# Minibinder substitutions against a DUF2262 protein

The starting design is a 67-residue minibinder against a DUF2262 domain-containing protein from Flavobacteriales.

Starting design: MRRILRRYRELQRKEFENYRANWSYYAPFFGFFRKARRIPIPFFDWKEYREWKRLRYLIKKARRRAR

Target: MKITYRDYPEFEAVAKIWNKFDTEIYIEFDEELEATKEEQKKYFQKIEEKIQWIESHKDLILDTFIKEESIFEGLNDWISEEIAKKGVAEYFDEFSLDRTISEKEFKEAIGVRSLNFYIDSEEISCDFDLDAEPNYFFDHLANIEIDEDNQIEMGGING

Here is the predicted structure of the unmutated complex.
Amino acid sequence: MKITYRDYPEFEAVAKIWNKFDTEIYIEFDEELEATKEEQKKYFQKIEEKIQWIESHKDLILDTFIKEESIFEGLNDWISEEIAKKGVAEYFDEFSLDRTISEKEFKEAIGVRSLNFYIDSEEISCDFDLDAEPNYFFDHLANIEIDEDNQIEMGGING
Amino acid sequence: MRRILRRYRELQRKEFENYRANWSYYAPFFGFFRKARRIPIPFFDWKEYREWKRLRYLIKKARRRAR
Repeated sequence: MKITYRDYPEFEAVAKIWNKFDTEIYIEFDEELEATKEEQKKYFQKIEEKIQWIESHKDLILDTFIKEESIFEGLNDWISEEIAKKGVAEYFDEFSLDRTISEKEFKEAIGVRSLNFYIDSEEISCDFDLDAEPNYFFDHLANIEIDEDNQIEMGGING
Repeated sequence: MRRILRRYRELQRKEFENYRANWSYYAPFFGFFRKARRIPIPFFDWKEYREWKRLRYLIKKARRRAR
């Protein structure tokens, strides 16, 4: 992963997390943290380890998302209602469905649009935004928060 | 912290008003989002969304340290 300096305290990177989207990675140091370049390298190494953890835990993260946010259930309820009313569930030219979708189809649509790191003297904090193609989130992003101990928390639907 | 909370709420209000101004577009999907764990706060401006998330982080951190 190549990290690009913008203006301290901000850095950027790009990855292709879960091989779906070009993921924009934003790294923000606390302004009062006067990290030397050697200290910055140590923080970047920890960030890379967190990214690798996210890369390798797609199913755990998305199973938690499905269980706790109910978006998958909500989507399939909406699909069923539209089919009953109109014979088809359509969202502009983004998708057209004549049946509900499986968990597998839902997960395969999901990728990471952006990933944010906040760094201070006490912690490295992380959140990232899920997006879907096909556009099953109706132009919204689903936020996931991950703490230092890799505990997964839902950050809400935004967009 | 007062300034952070004020800006946080300002961004939420601005984006909520934008959402309300486009209600006819979003109304068909409201039932879908009603099942979300949290009420959606849609943002149309990417920079403001990122600012709002940073402010949210700072607020959460301050609350943890106050405990």

Binder F29, F32 and F33, in and around helix 2, cover a hydrophobic patch that includes target W78 and F138. A loop then passes target I157, and helix 3 lays aromatic and basic side chains across the target's acidic strands. All structures and outcomes here are computed predictions, untested by experiment.

## K35->G and W46->P

Binder K35 forms salt bridges with target E73 and D77, while binder W46 touches target Y26, S114 and L141. Replacing both is predicted to be tolerated, with no net change. Those contacts disappear, so they seem dispensable here. The starting design is retained.

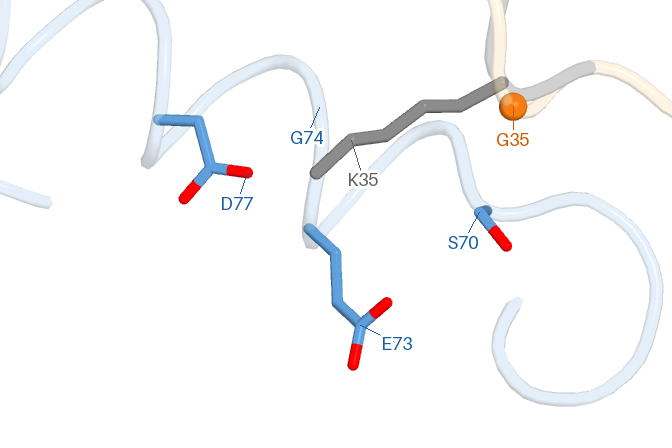
K35->G near target S70, E73 and D77, with the old side chain gray, the new one orange and target residues blue. Only one of the repeated predictions is pictured each time, with dashes for its possible hydrogen bonds; the description keeps to bonds found in a majority of the models.

## K60->M and R64->K

In helix 3, K60 pairs with target E145 and R64 with target E123. This mutant is predicted to be damaging. It cannot be placed reliably on the target; losing one charge and shortening the reach of another may be responsible.

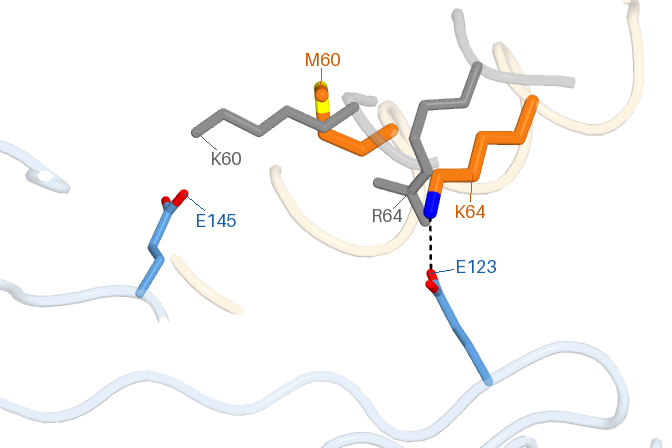
K60->M and R64->K with target E123 and E145.

## R37->K and Y57->H

Loop residue R37 grazes target E68, E69 and M154. Binder Y57 rests on target Y118 and S125 and hydrogen-bonds to D120 and E123. The predicted effect is neutral, and the pair is not kept. H57 retains only target Y118, while K37 engages target E69, possibly compensating.

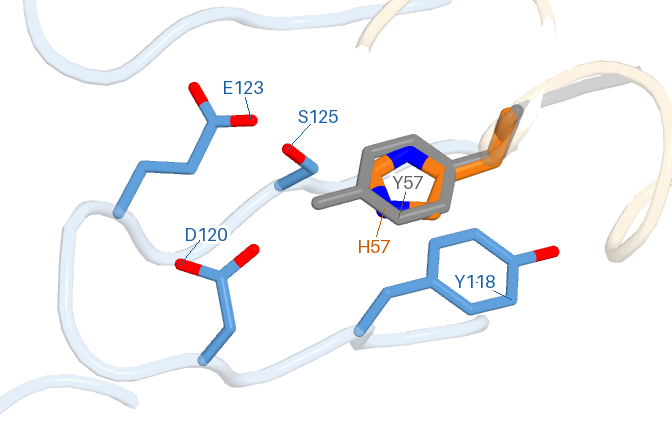
Y57->H with target Y118, D120, E123 and S125.

## F32->V and I41->L

Binder F32 sits against target I71, G74, L75, W78 and F138, and binder I41 skims target residues 157 to 159. The mutant is predicted to be advantageous and becomes the best design so far. V32 keeps most of the patch, and L41 forms a backbone hydrogen bond with target I157. The loop may be better seated, though either substitution could be the cause.

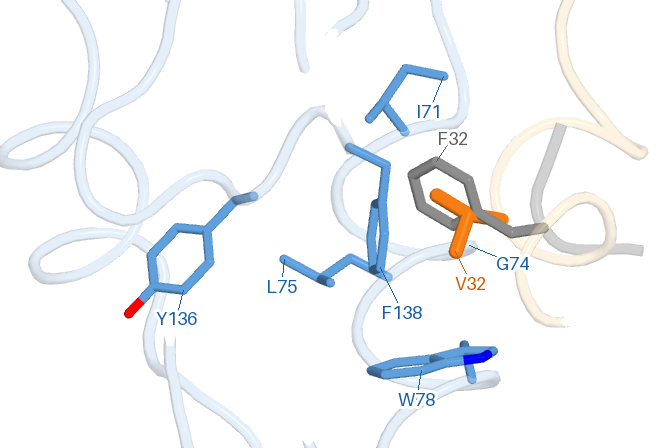
F32->V among target I71, G74, L75, W78 and F138.

## R37->K and Y57->H with V32 and L41

Binder R37 now forms a salt bridge with target E68, and binder Y57 has its original partners. The pair is predicted to be tolerated, without gain, and is set aside. K37 preserves the bridge, while H57 again gives up tyrosine's hydrogen bonds, suggesting that they matter little.

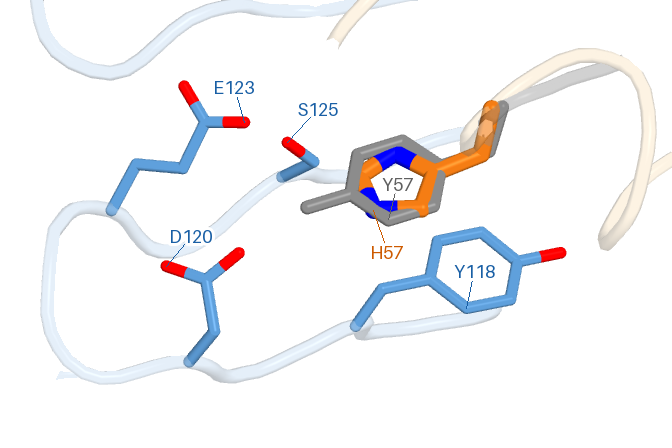
Y57->H beside target Y118, D120, E123 and S125.

## P42->Y and K61->N

Loop residue P42 lightly touches target N158 and G159, and binder K61 pairs with target D120. These substitutions are predicted to be damaging. Y42 lies against G159 and N61 hydrogen-bonds to D120, but binder K35 and R37 each lose a salt bridge. Weaker charge pairing or a looser loop could explain the decline.

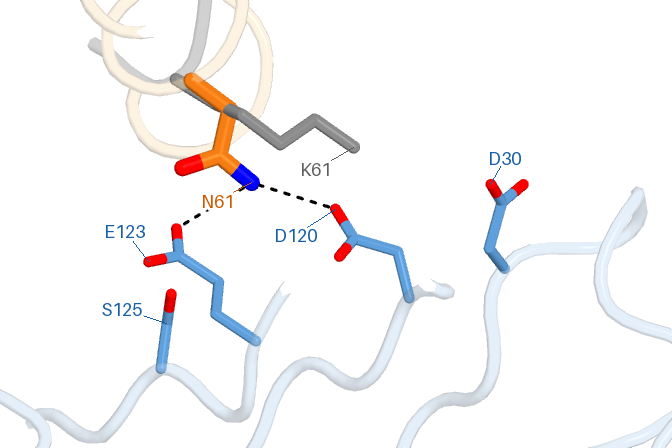
K61->N near target D120, E123 and S125.

## R56->D and K60->G

Binder R56 and K60 both pair with target E145, and R56 also hydrogen-bonds to target N143 and G155. The change is predicted to be damaging. Neither new residue holds a contact. Aspartate probably repels E145, and glycine may weaken helix 3.

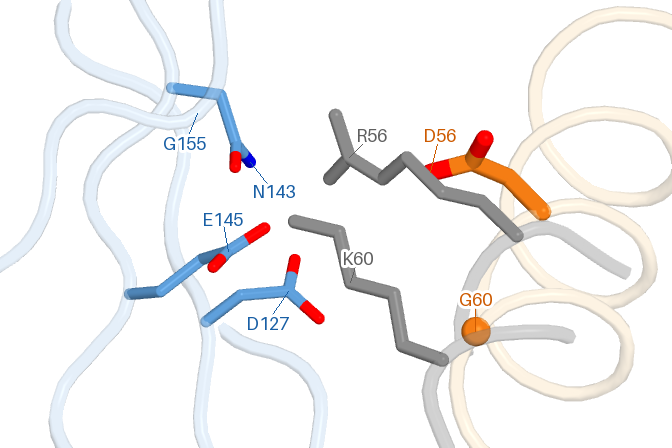
R56->D and K60->G with target D127, N143, E145 and G155.

## Y57->P and R64->Y

Binder Y57 lies on target Y118 and, like binder R64, reaches target E123. This mutant is predicted to be severely damaging, and no dependable binding arrangement emerges. Since histidine is accepted at 57, likely causes are proline distorting the helix and the loss of charge at 64.

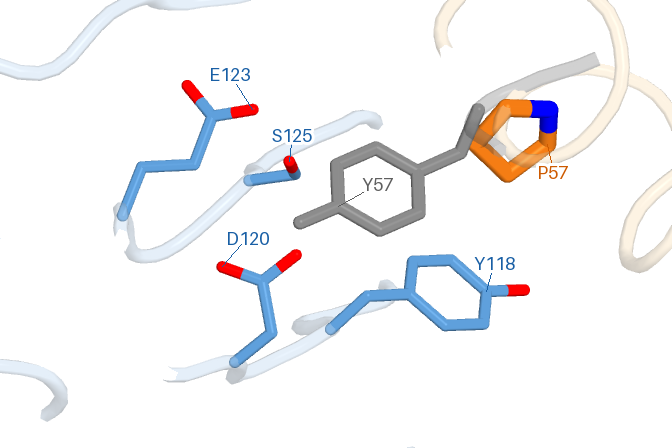
Y57->P with target Y118, D120, E123 and S125.

## Y19->E and R50->P

Y19 in helix 1 brushes target H140, while R50 in helix 3 contacts target Y26 and E28. The pair is predicted to be highly damaging. The binder's placement becomes uncertain, perhaps because proline disrupts helix 3 or because glutamate suits this acidic target poorly.

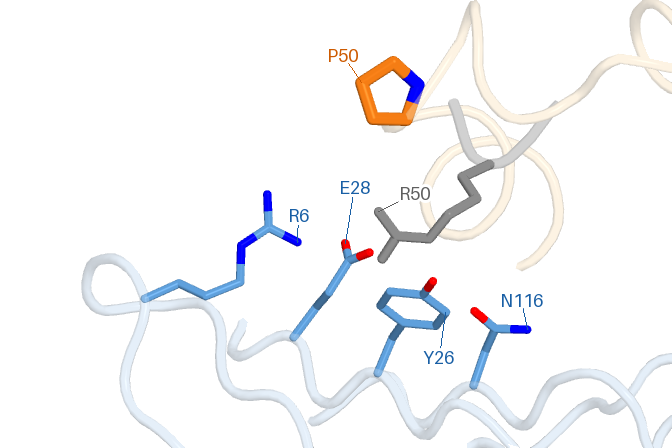
R50->P, laid onto the earlier design's pose, with target R6, Y26, E28 and N116.

## R37->Y and R50->N

Binder R37 and R50 form salt bridges with target E68 and E28, respectively. Replacing them is predicted to be strongly damaging. Y37 makes only a backbone hydrogen bond to target E69, N50 has no stable partner, and polar contacts elsewhere lapse. The loss of positive charge plausibly contributes.

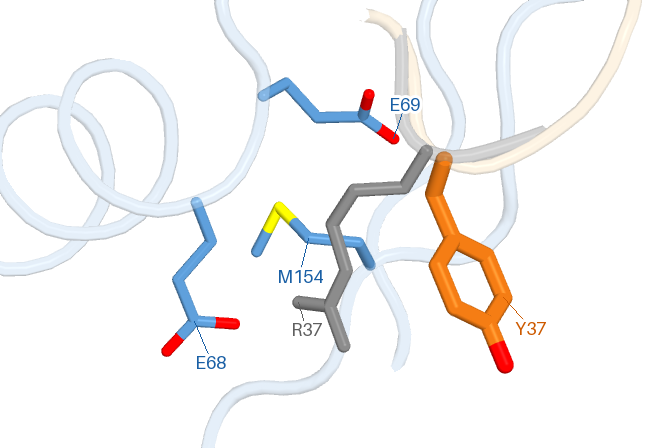
R37->Y with target E68, E69 and M154.

## Y19->T and Y49->E

Binder Y19 has marginal contact with target H140, whereas binder Y49 packs against and hydrogen-bonds to target D129 and N158. The mutant is predicted to be severely damaging. It has no reliable placement; glutamate near D129 would probably be repelled, though T19 may share the blame.

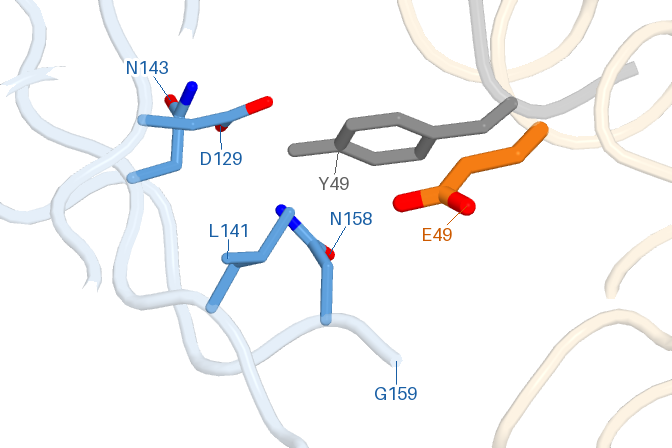
Y49->E near target D129, L141, N143 and N158.

## P28->R and R37->K

The backbone of binder P28 hydrogen-bonds to target W78, and binder R37 pairs with target E68. The substitutions are predicted to be tolerated, bringing no benefit, and are not kept. K37 loses the salt bridge, while R28 keeps the backbone bond, which presumably needs no particular side chain.

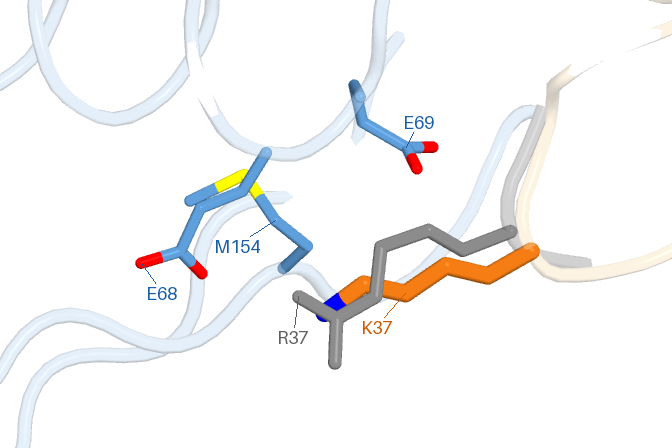
R37->K with target E68, E69 and M154.

## F43->S and Y57->F

Loop residue F43 grazes target N158 and G159, and binder Y57 hydrogen-bonds to target D120 and E123. Together the changes are predicted to be damaging. S43 loses contact, and F57 packs without hydrogen bonds. Histidine also lacks those bonds yet is tolerated, so the cost may lie at position 43.

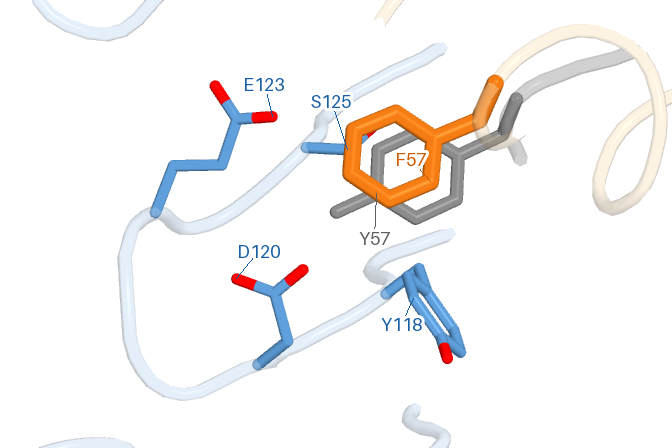
Y57->F with target Y118, D120, E123 and S125.

## A36->L and R37->K

Binder A36 scarcely reaches target E69, I71 and I157, while its neighbor R37 contacts target E68 and E69. This pair is predicted to be advantageous and is carried forward. L36 nestles against target E69, S70 and I157, K37 disengages, and binder R34 gains a salt bridge with target E81. Leucine may fill spare room, although it is not tested alone.

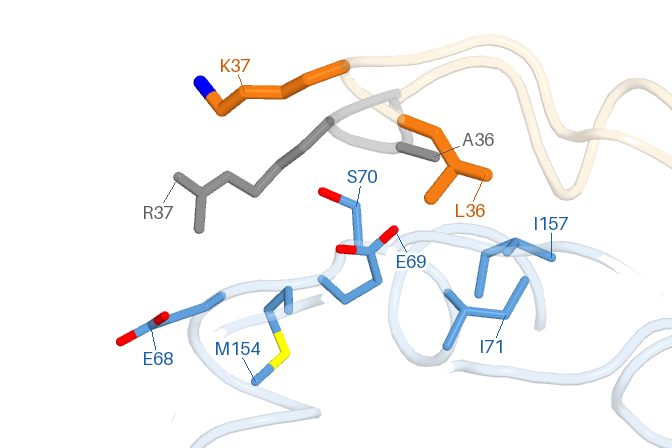
A36->L and R37->K with target E68, E69, S70 and I157.

## F29->D and L41->R

Binder F29 lies among target W78, Y91 and F138, and binder L41 pairs its backbone with target I157 and G159. The mutant is predicted to be very damaging. Both sets of interactions vanish, probably because aspartate is ill suited to an aromatic patch and the loop shifts.

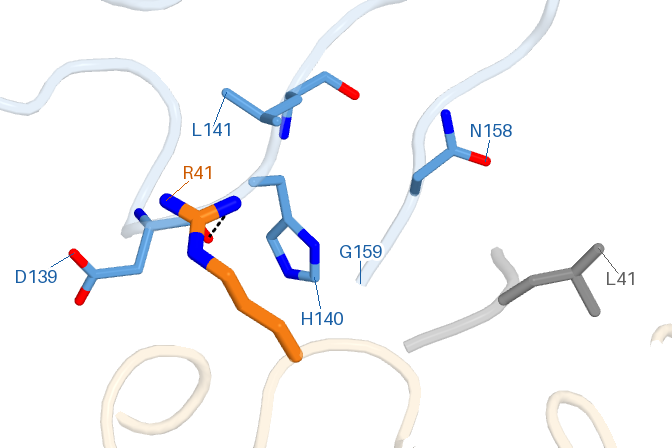
L41->R, with the old binder laid onto the new pose, near target H140, N158 and G159.

## R9->L and I39->M

Neither R9 in helix 1 nor loop residue I39 consistently touches the target. Their replacement is predicted to be advantageous, making this the best design so far. The new residues make no steady contact either. Binder R34 gains a salt bridge with target D77 while other interactions lapse, so contacts do not explain the improvement.

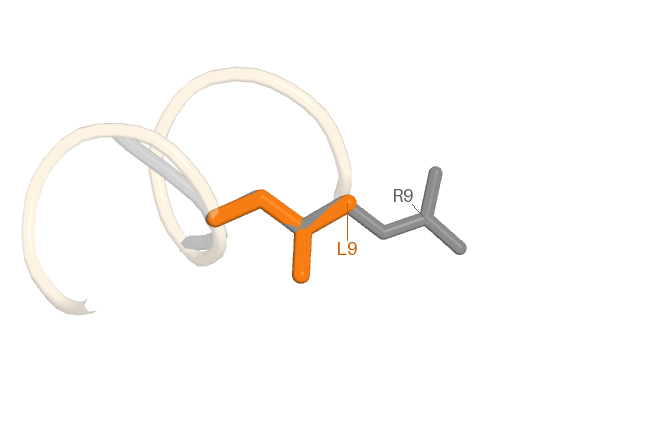
R9->L, with no target residue close enough to be drawn.

## Y19->W and K35->G

Binder Y19 now hydrogen-bonds to target H140, and binder K35 bridges target E73 and D77. The combination is predicted to be damaging. W19 loses its partner, and G35 trades the bridges for a backbone bond to target S70. G35 is tolerated in the starting design, so W19 or the changed surroundings may be responsible.

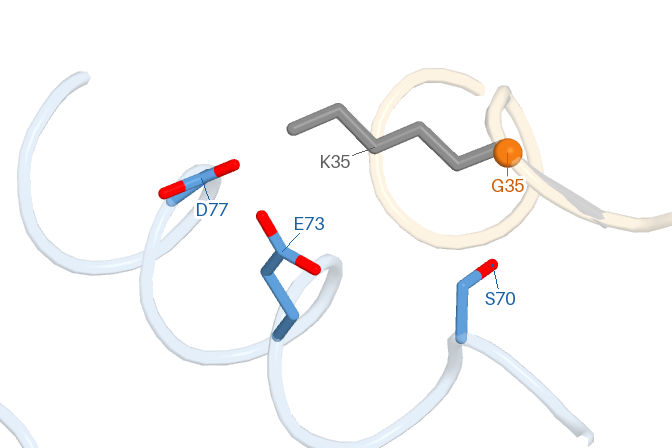
K35->G with target S70, E73 and D77.

## F29->Y and G31->K

Binder F29 contacts target W78, Y91 and F138, while G31 in helix 2 has no regular partner. This mutant is predicted to be damaging. Y29 keeps the packing and K31 pairs with target E81, but binder R34 loses E81 and binder F33 loses target I157. The new bridge may merely displace an existing one, and the added hydroxyl may be costly to bury.

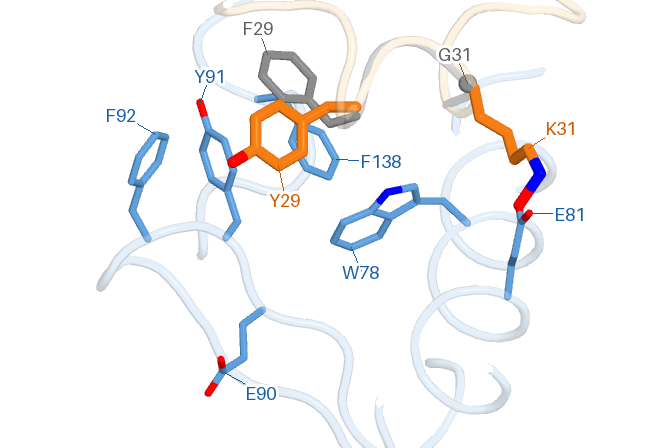
F29->Y and G31->K with target W78, E81, Y91 and F138.

## The final design and what the target favors

The best design overall carries R9->L, F32->V, A36->L, R37->K, I39->M and I41->L. It is predicted to be far better than the start, with a confidently modelled interface.

Final design: MRRILRRYLELQRKEFENYRANWSYYAPFFGVFRKLKRMPLPFFDWKEYREWKRLRYLIKKARRRAR

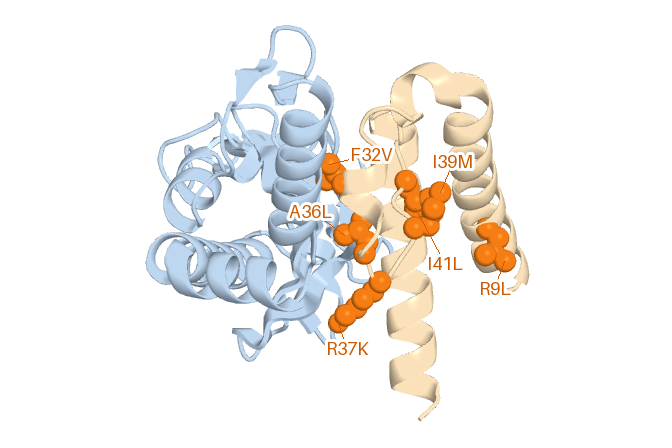
The final complex, with the target pale blue, the binder pale orange and side chains that differ from the start as orange spheres.

The predictions favor hydrophobic side chains at binder positions 29, 32 and 33, over the patch around target I71, W78 and F138. Phenylalanine suits 29, and valine suffices at 32. In the loop, they favor leucine at 36 and backbone pairing from 41, both against target I157.

Along helix 3, they favor tyrosine at 49, a ring at 57, and basic residues at 50, 53, 54, 56, 60, 61 and 64 facing the acidic strands. Positions 53 and 54 are supported by contacts alone, and because all substitutions come in pairs, each preference is an inference.

Predicted to fare poorly are mutants that put acidic residues at binder positions 29, 49 or 56, put proline at 50 or 57, or strip positive charge from helix 3.